The binder covered a surface of the 2-oxoglutarate oxidoreductase beta subunit made of an exposed β-strand and a largely hydrophobic group of helices beside it. The binder's first strand paired with the target's strand, and its first helix lay across the neighbouring side chains. Every effect reported here rests on a computed assessment of a predicted complex, so neither structures nor outcomes were measured.

Target sequence: MPTSEDYKGQVPAWCPGCGNFQILSAVKHALVELGIEPWEVLMVSGIGQSGKLPHYMKCHTFNGLHGRTLPVATAAKLANHSLHVIAVAGDGDCYGEGGNHFLHAIRKNPNITLLVHDNQIYGLTKGQASPTTAKGTRTKVQPSGVPAEPLNPLALAISQDCSFVARGFAGDPEHLKELIKTAITHRGFSLLDILQPCVTFNKVNTFKWYRERIYKLEAEYDPYDRMKAFERALEWGEKIPNGIFYKKDKDTLEEMFPTIREEPLVRQKFSIEDVKSEIEKFY

Starting 69-residue binder: SFEINIRLVKPPNKDEADRVVKAIAIAIAVAFGFSDDDDDAIEKFEETAKKLKPRFLDGEDVDFTIPFS

Backbone model:
């Protein structure tokens, strides 16, 4: 059985009070409680402060991609079905630069987990608006206020029948840990959007601002009803629902390629080009 | 320019070592696969995988960096 010490990496260099500390802790505890060993995990991330989470964990990691985290994570999963593949991205990276790859992952349903650190700030530019930044929010780049309506990534994913859609909050680490456990055990593409206040660069969406608005989906809520999930995903403002919005049992990408299902591509030299070709065709 | 940083941790046996090394090689190939350098990237990844296996079997965690532009 693994312990949290088995996953301990270097001391994180994030600013004091950053929500990323709580997300890191929740991920480690989720993996430990699932009995997953560090050698069974591959974490794939891009650049930026959210993308540094895997640097602070002791497991397999592949870091430094901008906008390409999902194609690479998908390819690794196709090549080795026994790995738990976790993609980590900021909201600007995932929903902005990688937005087309996000939609393709939803359609293809690879068995990978996507953790999005949603702080409504594009961290690479230190305060640029992200696709999820509220209209009218003042930033260094847009001092008169963001002119565009924000993207709703959960509603978008639900509209495209994503097989697992959830929202968590860095300020509620026990609930977040349980959501991560469920996302990892889901067979298919799992979106977990994590509300993660950036105390340095986002003075609007603070921990207090979220605590006043967040509520957990009720126990009687049915996560298999897509229309109700879509309706709940539209709630944003005075009330922000958290929890598992939508689940669906769908064939995974791996299952649609039978030569991959029975023997991972790592043992089939001639099929490396086939996997690469399929990934490049859709990404 | 940017770098790809990869960490691999000690697997429990040779079969798991081989499986993760090949998965990373394919991930590298996909990371470079949108460039004109596909054949060179695949060759470089296979050489990297060959170098990784002895260190894995010797029980070392391994870190390495690949330039990416």
């Amino acid at each position: 059985m693994p312990t949290s010490e088995d996953y301990k990496g270097q001391v994180p260099a994030w600013c004091p009070g950053c929500g990323n500390f709580q997300i890191l802790s929740a991920v480690k505890h989720a993996l430990v409680e699932l009995g997953i060993e560090p050698w069974e995990v591959l974490m794939v991330s891009g650049i930026g402060q959210s993308g540094k989470l895997p640097h602070y964990m002791k497991c397999h990691t592949f870091n430094g991609l901008h906008g390409r985290t999902l194609p690479v994570a998908t390819a690794a999963k196709l090549a080795n079905h026994s790995l738990h593949v976790i993609a980590v991205a900021g909201d600007g990276d995932c929903y902005g630069e990688g937005g087309n790859h996000f939609l393709h992952a939803i359609r293809k349903n690879p068995n990978i987990t996507l953790l999005v650190h949603d702080n409504q700030i594009y961290g690479l530019t230190k305060g640029q608006a992200s696709p999820t930044t509220a209209k009218g929010t003042r930033t260094k780049v847009q001092p008169s206020g963001v002119p565009a309506e924000p993207l709703n990534p959960l509603a978008l994913a639900i509209s495209q029948d994503c097989s697992f859609v959830a929202r968590g909050f860095a300020g509620d680490p026990e609930h977040l840990k349980e959501l991560i456990k469920t996302a990892i055990t889901h067979r298919g593409f799992s979106l977990l959007d994590i509300l993660q206040p950036c105390v340095t660069f986002n003075k609007v969406n603070t921990f207090k601002w979220y605590r006043e608005r967040i509520y957990k989906l009720e126990a009687e809520y049915d996560p298999y009803d897509r229309m109700k999930a879509f309706e709940r995903a539209l709630e944003w403002g005075e009330k922000i629902p958290n929890g598992i919005f939508y689940k669906k049992d769908k064939d995974t990408l791996e299952e649609m390629f039978p030569t991959i299902r029975e023997e991972p591509l790592v043992r089939q030299k001639f099929s490396i080009e086939d996997v690469k070709s399929e990934i490049e065709k859709f990404y | 320019s940017f770098e790809i940083n990869i960490r691999l941790v000690k697997p429990p046996n040779k079969d798991e070592a081989d499986r993760v090394v090949k998965a990373i090689a394919i991930a590298i190939a996909v990371a470079f696969g949108f460039s004109d350098d596909d054949d060179d990237a695949i060759e470089k990844f296979e050489e990297t995988a060959k170098k990784l296996k002895p260190r894995f079997l010797d029980g070392e965690d391994v870190d390495f960096t690949i330039p990416f532009s």

Each mutant was built from and compared with the parent, meaning the best design up to that point.

## Mutant 1: A31V/I42L

Swapped into the parent, A31V/I42L did not alter predicted binding. Binder Ala31, in the first helix, had hydrogen-bonded through its backbone to target Arg68. Valine gave that up and touched target Leu65 and Val72, while binder Leu42, in the second helix, reached target Ile272. The new hydrophobic contacts brought no net benefit, and the parent stayed.

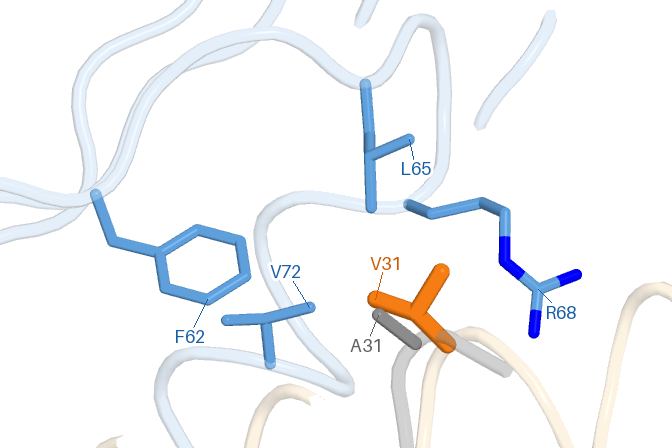
A31V, with the old side chain in gray, the new one in orange, and target Phe62, Leu65, Arg68 and Val72 in blue. Only one of the repeated predictions is pictured each time, with dashes for its possible hydrogen bonds; only those that persist from model to model count as bonds in the text.

## Mutant 2: E3K/L8N

Under E3K/L8N, predicted affinity went down. Binder position 3 only grazed the target as either residue. Along the same strand, Leu8 had rested against target His60, and asparagine hydrogen-bonded to it instead. Binder Arg7 also lost its bond to the backbone of target Met57. A polar group may have been a poor substitute for leucine here, though the charge reversal could also have contributed.

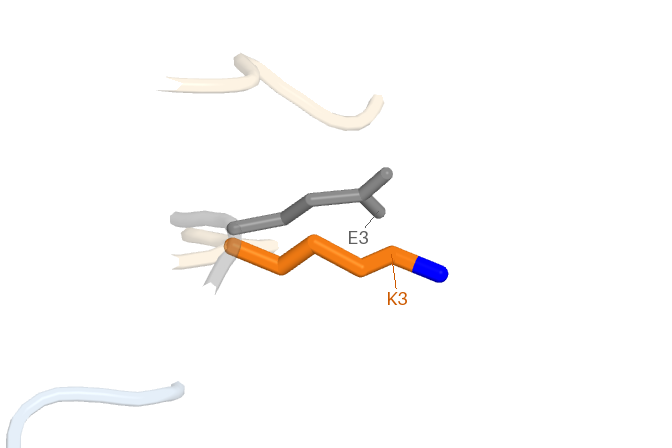
E3K, with no target residue close enough to be drawn.

## Mutant 3: N5T/F68L

N5T/F68L appeared to have no effect on modelled binding. Binder position 5 kept its backbone hydrogen bond to target Asn63, as might be expected for strand pairing, which uses main-chain atoms. Near the binder's C-terminus, Phe68 had only brushed target Arg68, so leucine had little contact to lose.

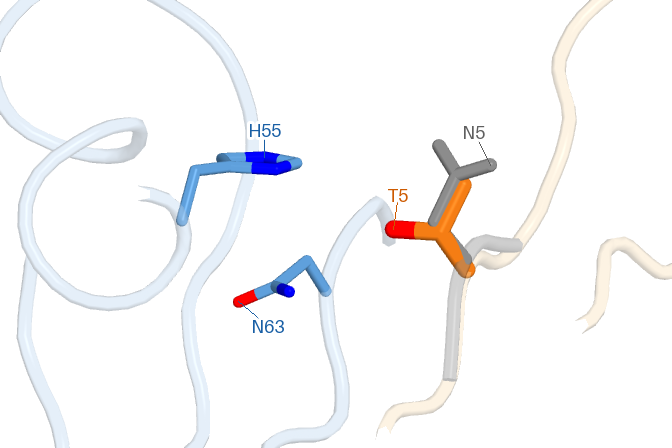
N5T beside target His55 and Asn63.

## Mutant 4: I4A/E16I

The predicted affinity class for I4A/E16I was unaltered. Shortening Ile4 in the binder's strand kept contact with target Phe62 but lost target Leu65. In the first helix, Ile16 sat against target Trp39 as glutamate had. The salt bridge from binder Asp61 to target Lys58 also disappeared, suggesting that it was dispensable.

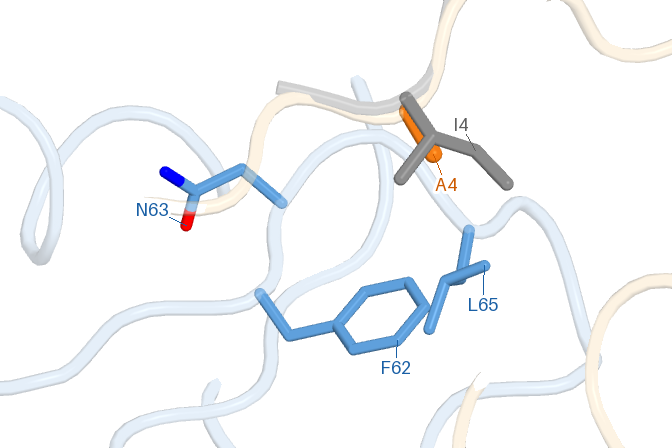
I4A with target Phe62, Asn63 and Leu65.

## Mutant 5: K22I/V30I

Following K22I/V30I, predicted binding was reduced. Both sites lay in the binder's first helix. Lys22 had leaned on target Val266, whereas isoleucine only skimmed target Gln268. Ile30 met the same target residues as valine: Pro71, Ala75 and Ile279. Either lost contact at 22 or crowding from the extra carbon at 30 could have been responsible.

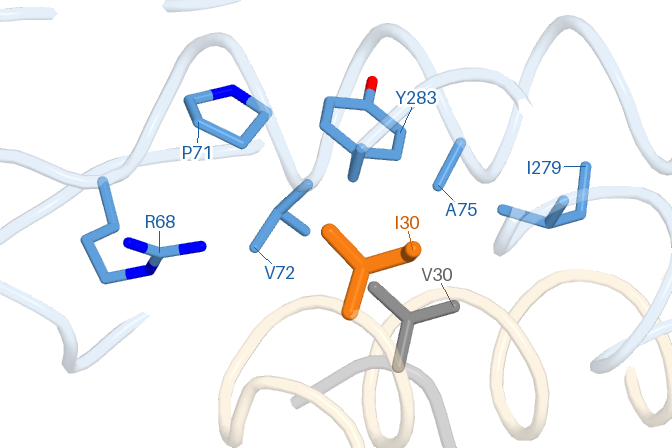
V30I among target Pro71, Val72, Ala75 and Ile279.

## Mutant 6: L8H/F32W

Following L8H/F32W, the binder was predicted to bind more weakly. Binder His8 still touched target His60, and position 32 made no lasting target contact before or after. However, binder Val9 lost its packing against target His60, and binder Ala31 lost its bond to target Arg68. This was another decline involving a polar replacement for Leu8, although the bulky tryptophan might also have disturbed the binder's fold.

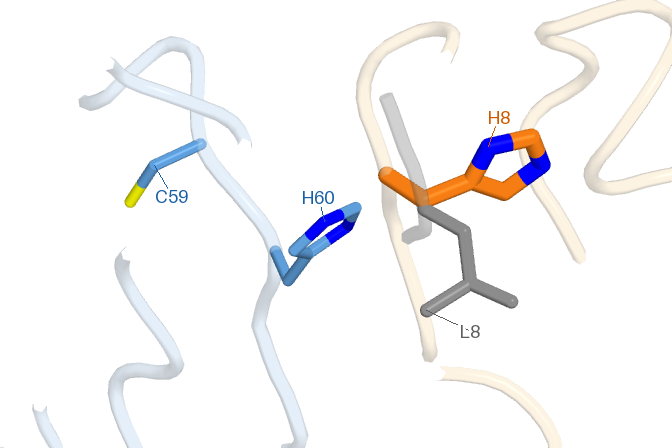
L8H next to target Cys59 and His60.

## Mutant 7: I4V/R7K

In the parent background, I4V/R7K left predicted binding unchanged. Binder Val4 retained target Phe62 and Leu65. Binder Arg7 had hydrogen-bonded to the backbone of target Met57, and lysine did so too, also reaching the backbone of target Pro54 and His55. Both side chains can donate hydrogen bonds to carbonyls, and strand pairing with target Thr61 survived.

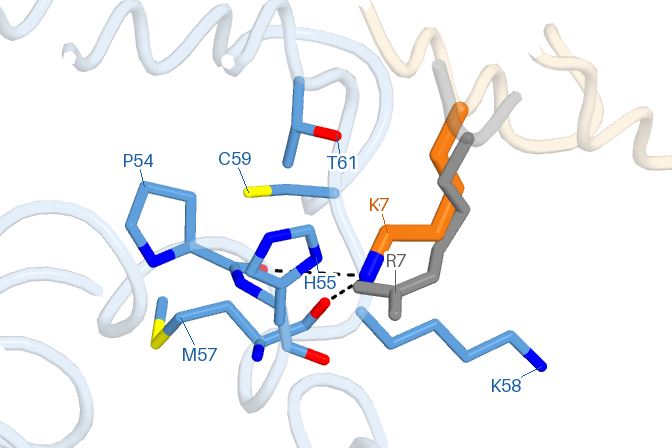
R7K with target Pro54, His55, Met57 and Thr61.

## Mutant 8: N5M/F34L

Under N5M/F34L, computed affinity held steady. Binder Met5 stayed paired with target Asn63 and added contact with target His55. In the loop after the first helix, Leu34 met target Pro71 in place of Phe34's partners, target Glu280 and Tyr283. The salt bridge between binder Asp38 and target Lys276 went as well, with no net penalty.

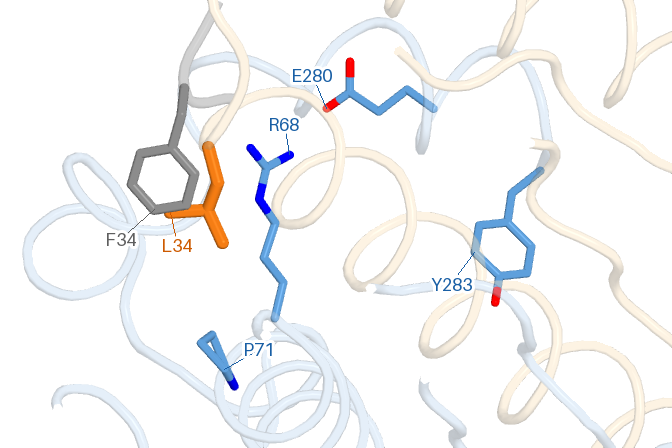
F34L near target Pro71, Glu280 and Tyr283.

## Mutant 9: R7I/A31D

R7I/A31D appeared to impair binding in the model. Binder Ile7 kept the strand pairing with target Thr61 but could not make arginine's side-chain bond to target Met57. Binder Asp31 retained the bond to target Arg68 and added one to the backbone of target Leu65, but it sat against target Phe62, Leu65 and Val72. Stripping water from a carboxylate in such greasy surroundings probably cost more than the new bond repaid.

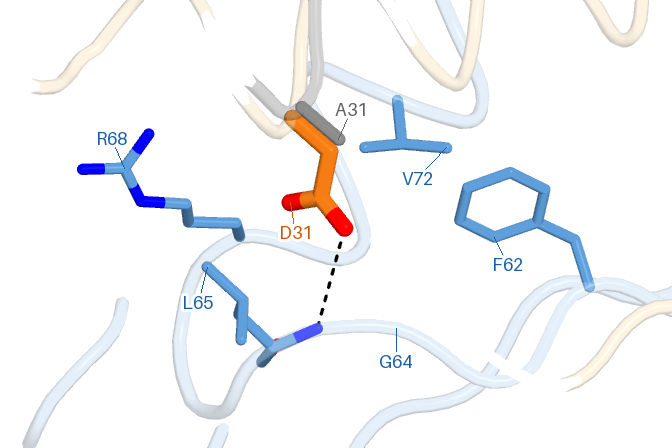
A31D among target Phe62, Leu65, Arg68 and Val72.

## Mutant 10: I28V/A49M

The predicted affinity class for I28V/A49M was improved, and this mutant became the parent. Val28, in the binder's first helix, touched target Phe62 just as isoleucine had. Position 49, in its second helix, made no persistent target contact as either residue. The contacts did not explain the gain. Better packing within the binder was one possibility, but neither mutation was tested alone.

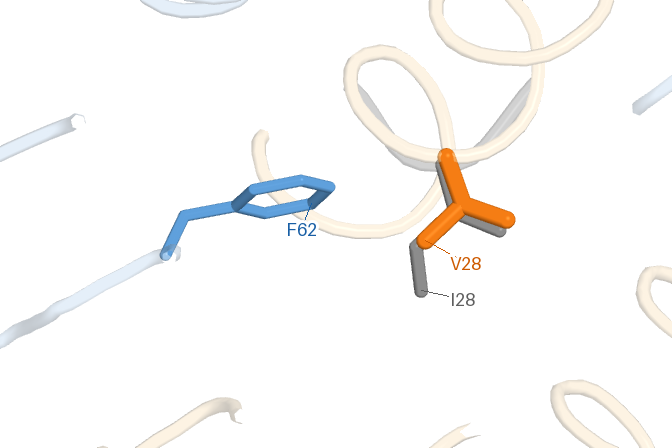
I28V against target Phe62.

## Mutant 11: I6T/V20Y

Following I6T/V20Y, predicted binding was sharply reduced. Binder Ile6 had lain against target Phe62, which the smaller, more polar threonine hardly reached. In the first helix, Tyr20 kept valine's contact with target His60, added target Trp39 and Leu83, and hydrogen-bonded to the Trp39 backbone. Meanwhile, binder Leu8 lost touch with target His60. Poorer cover of target Phe62, an oversized ring at 20, or both may have outweighed the additions.

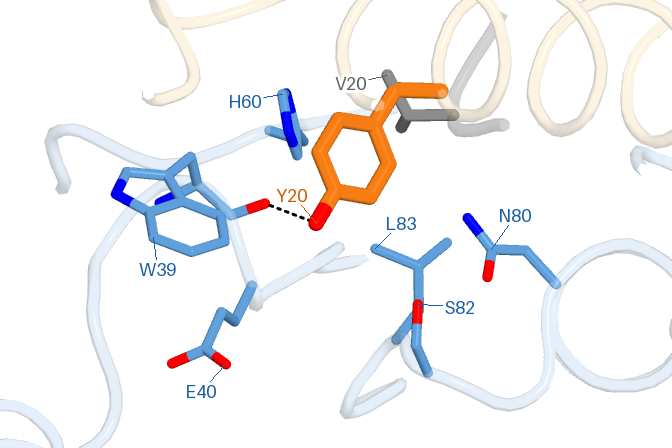
V20Y with target Trp39, His60 and Leu83.

## Mutant 12: N5H/V9I

Following N5H/V9I, the binder was predicted to bind more strongly, and both mutations were carried forward. Binder His5 kept the contact with target His55 and pairing with target Asn63 that asparagine made in the current parent. Ile9, just past the binder's strand, retained target Trp39, Lys58, Cys59 and His60 but left target Pro38. Binder Pro11 gained target Trp39, while binder Leu8 and Ile24 lost target His60 and Phe62, respectively. A subtle reseating may have helped, but the contacts offered no clear cause.

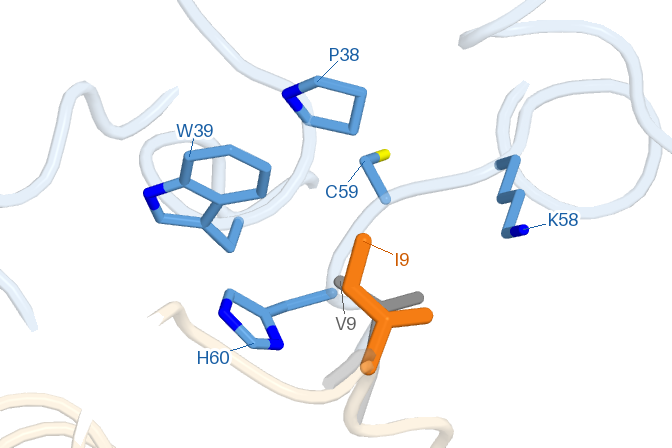
V9I with target Pro38, Trp39, Lys58, Cys59 and His60.

## Mutant 13: D18K/K50E

Introduced into the new parent, D18K/K50E did not change expected binding. In the binder's first helix, Lys18 just grazed target Val266, where aspartate had made no stable contact. Position 50, in the second helix, stayed clear of the target. Both charge reversals probably lay too far from the interface to matter.

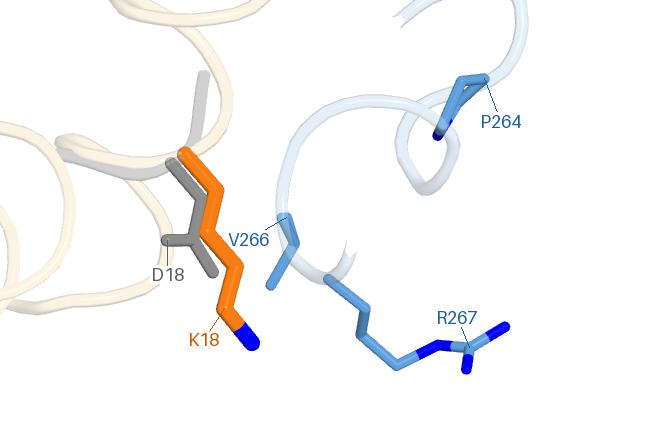
D18K near target Pro264, Val266 and Arg267.

## Mutant 14: I4K/R19N

Under I4K/R19N, predicted affinity fell. Binder Lys4 hydrogen-bonded to the backbone of target Gly64 and still touched target Leu65, but gave up isoleucine's contact with target Phe62. In the first helix, Asn19 lost the backbone bond that Arg19 had made to target Asn80. Since alanine and valine at 4 had both kept Phe62 and been tolerated, uncovering that ring was a plausible cause, though R19N could not be excluded.

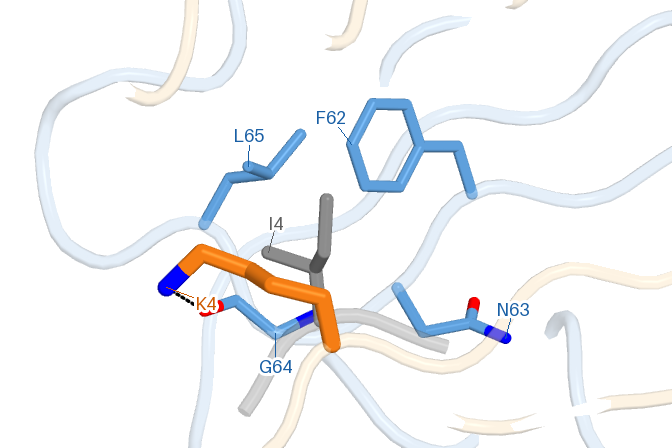
I4K with target Phe62, Gly64 and Leu65.

## Mutant 15: R7K/E16Q

R7K/E16Q appeared to make no difference to computed binding. Binder Lys7 reproduced arginine's bonds to the backbone of target Pro54 and Met57, along with its pairing to target Thr61. Binder position 16 was now peripheral, brushing target Ser82 as glutamate and target Trp39 as glutamine, so removing its charge probably cost little.

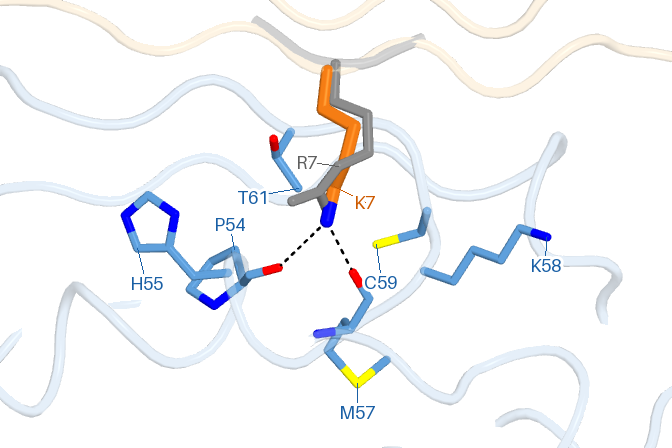
R7K beside target Pro54, Met57 and Thr61.

## Mutant 16: R7I/F34Y

The predicted affinity class for R7I/F34Y stayed the same. Binder Ile7 lost the bonds to target Pro54 and Met57 but remained paired with target Thr61. Binder Tyr34 made only glancing contacts where phenylalanine had rested on target Pro71, Glu280 and Tyr283. Tolerance of R7I here pointed to Asp31 as the likelier problem in mutant 9, although the parents differed.

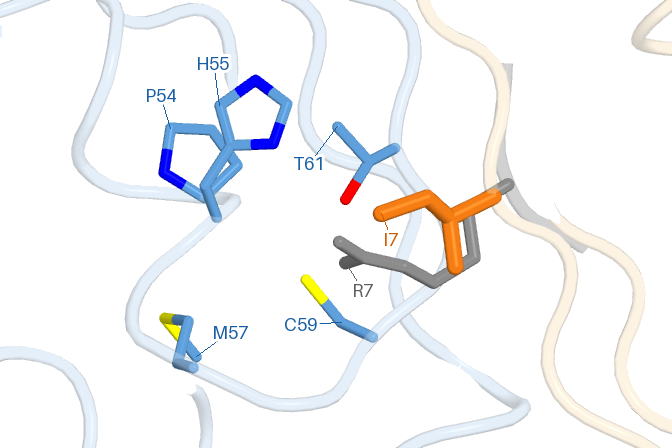
R7I with target Pro54, Met57 and Thr61.

## Mutant 17: I9V/K22F

Following I9V/K22F, predicted binding was unaltered. Restoring binder Val9 recovered target Pro38, while binder Pro11 lost target Trp39. Binder Phe22 exchanged lysine's contact with target Leu265 for target Ala79, Ile260, Glu262 and Ser271. Lysine was therefore not essential at 22. The result also hinted that His5 mattered more than Ile9 in mutant 12, unless Phe22 masked a loss.

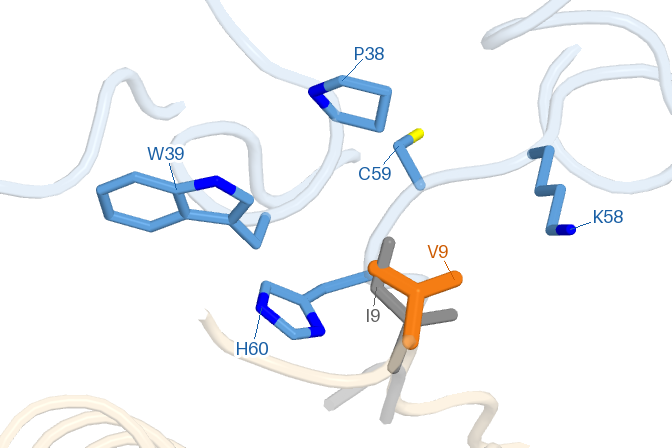
I9V with target Pro38, Trp39, Lys58, Cys59 and His60.

## The overall best design

Mutant 12 finished as the best design, carrying N5H/V9I/I28V/A49M. Its interface was confidently modelled, and its predicted binding was far better than that of the starting binder.

Final sequence: SFEIHIRLIKPPNKDEADRVVKAIAIAVAVAFGFSDDDDDAIEKFEETMKKLKPRFLDGEDVDFTIPFS

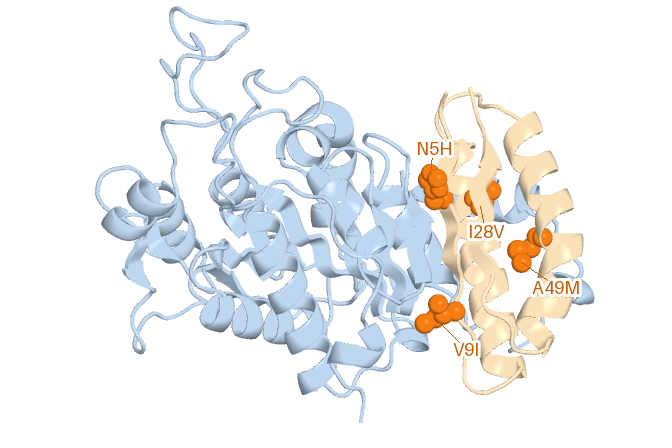
The whole final complex, with the target in pale blue, the binder in pale orange, and the side chains that differ from the start as orange spheres.

## What this target wanted from a binder

The predictions favored a strand paired with target Thr61 and Asn63 through binder positions 7 and 5, followed by valine or isoleucine at 9 against target Trp39 and His60. The pairing survived varied side chains, and the best design had His5 and Arg7.

They also favored nonpolar cover of target Phe62, supplied by binder Ile4, Ile6, Ala27 and Val28. Further along the helix, binder Ile26 and Val30 covered the patch formed by target Pro71, Ala75, Ala79, Val275 and Ile279. Small nonpolar residues suited binder positions 20 and 31, while 16, 18, 34 and 50 tolerated the changes tried.

The changes to avoid, each seen only alongside a second mutation, were charges at binder positions 4 and 31, polar replacements for Ile6 or Leu8, and tyrosine at 20. The pair K22I/V30I was also disfavored. Extra hydrogen bonds often accompanied weaker predicted binding, and the predictions favored modest changes that preserved the strand pairing and kept the target's hydrophobic surface covered.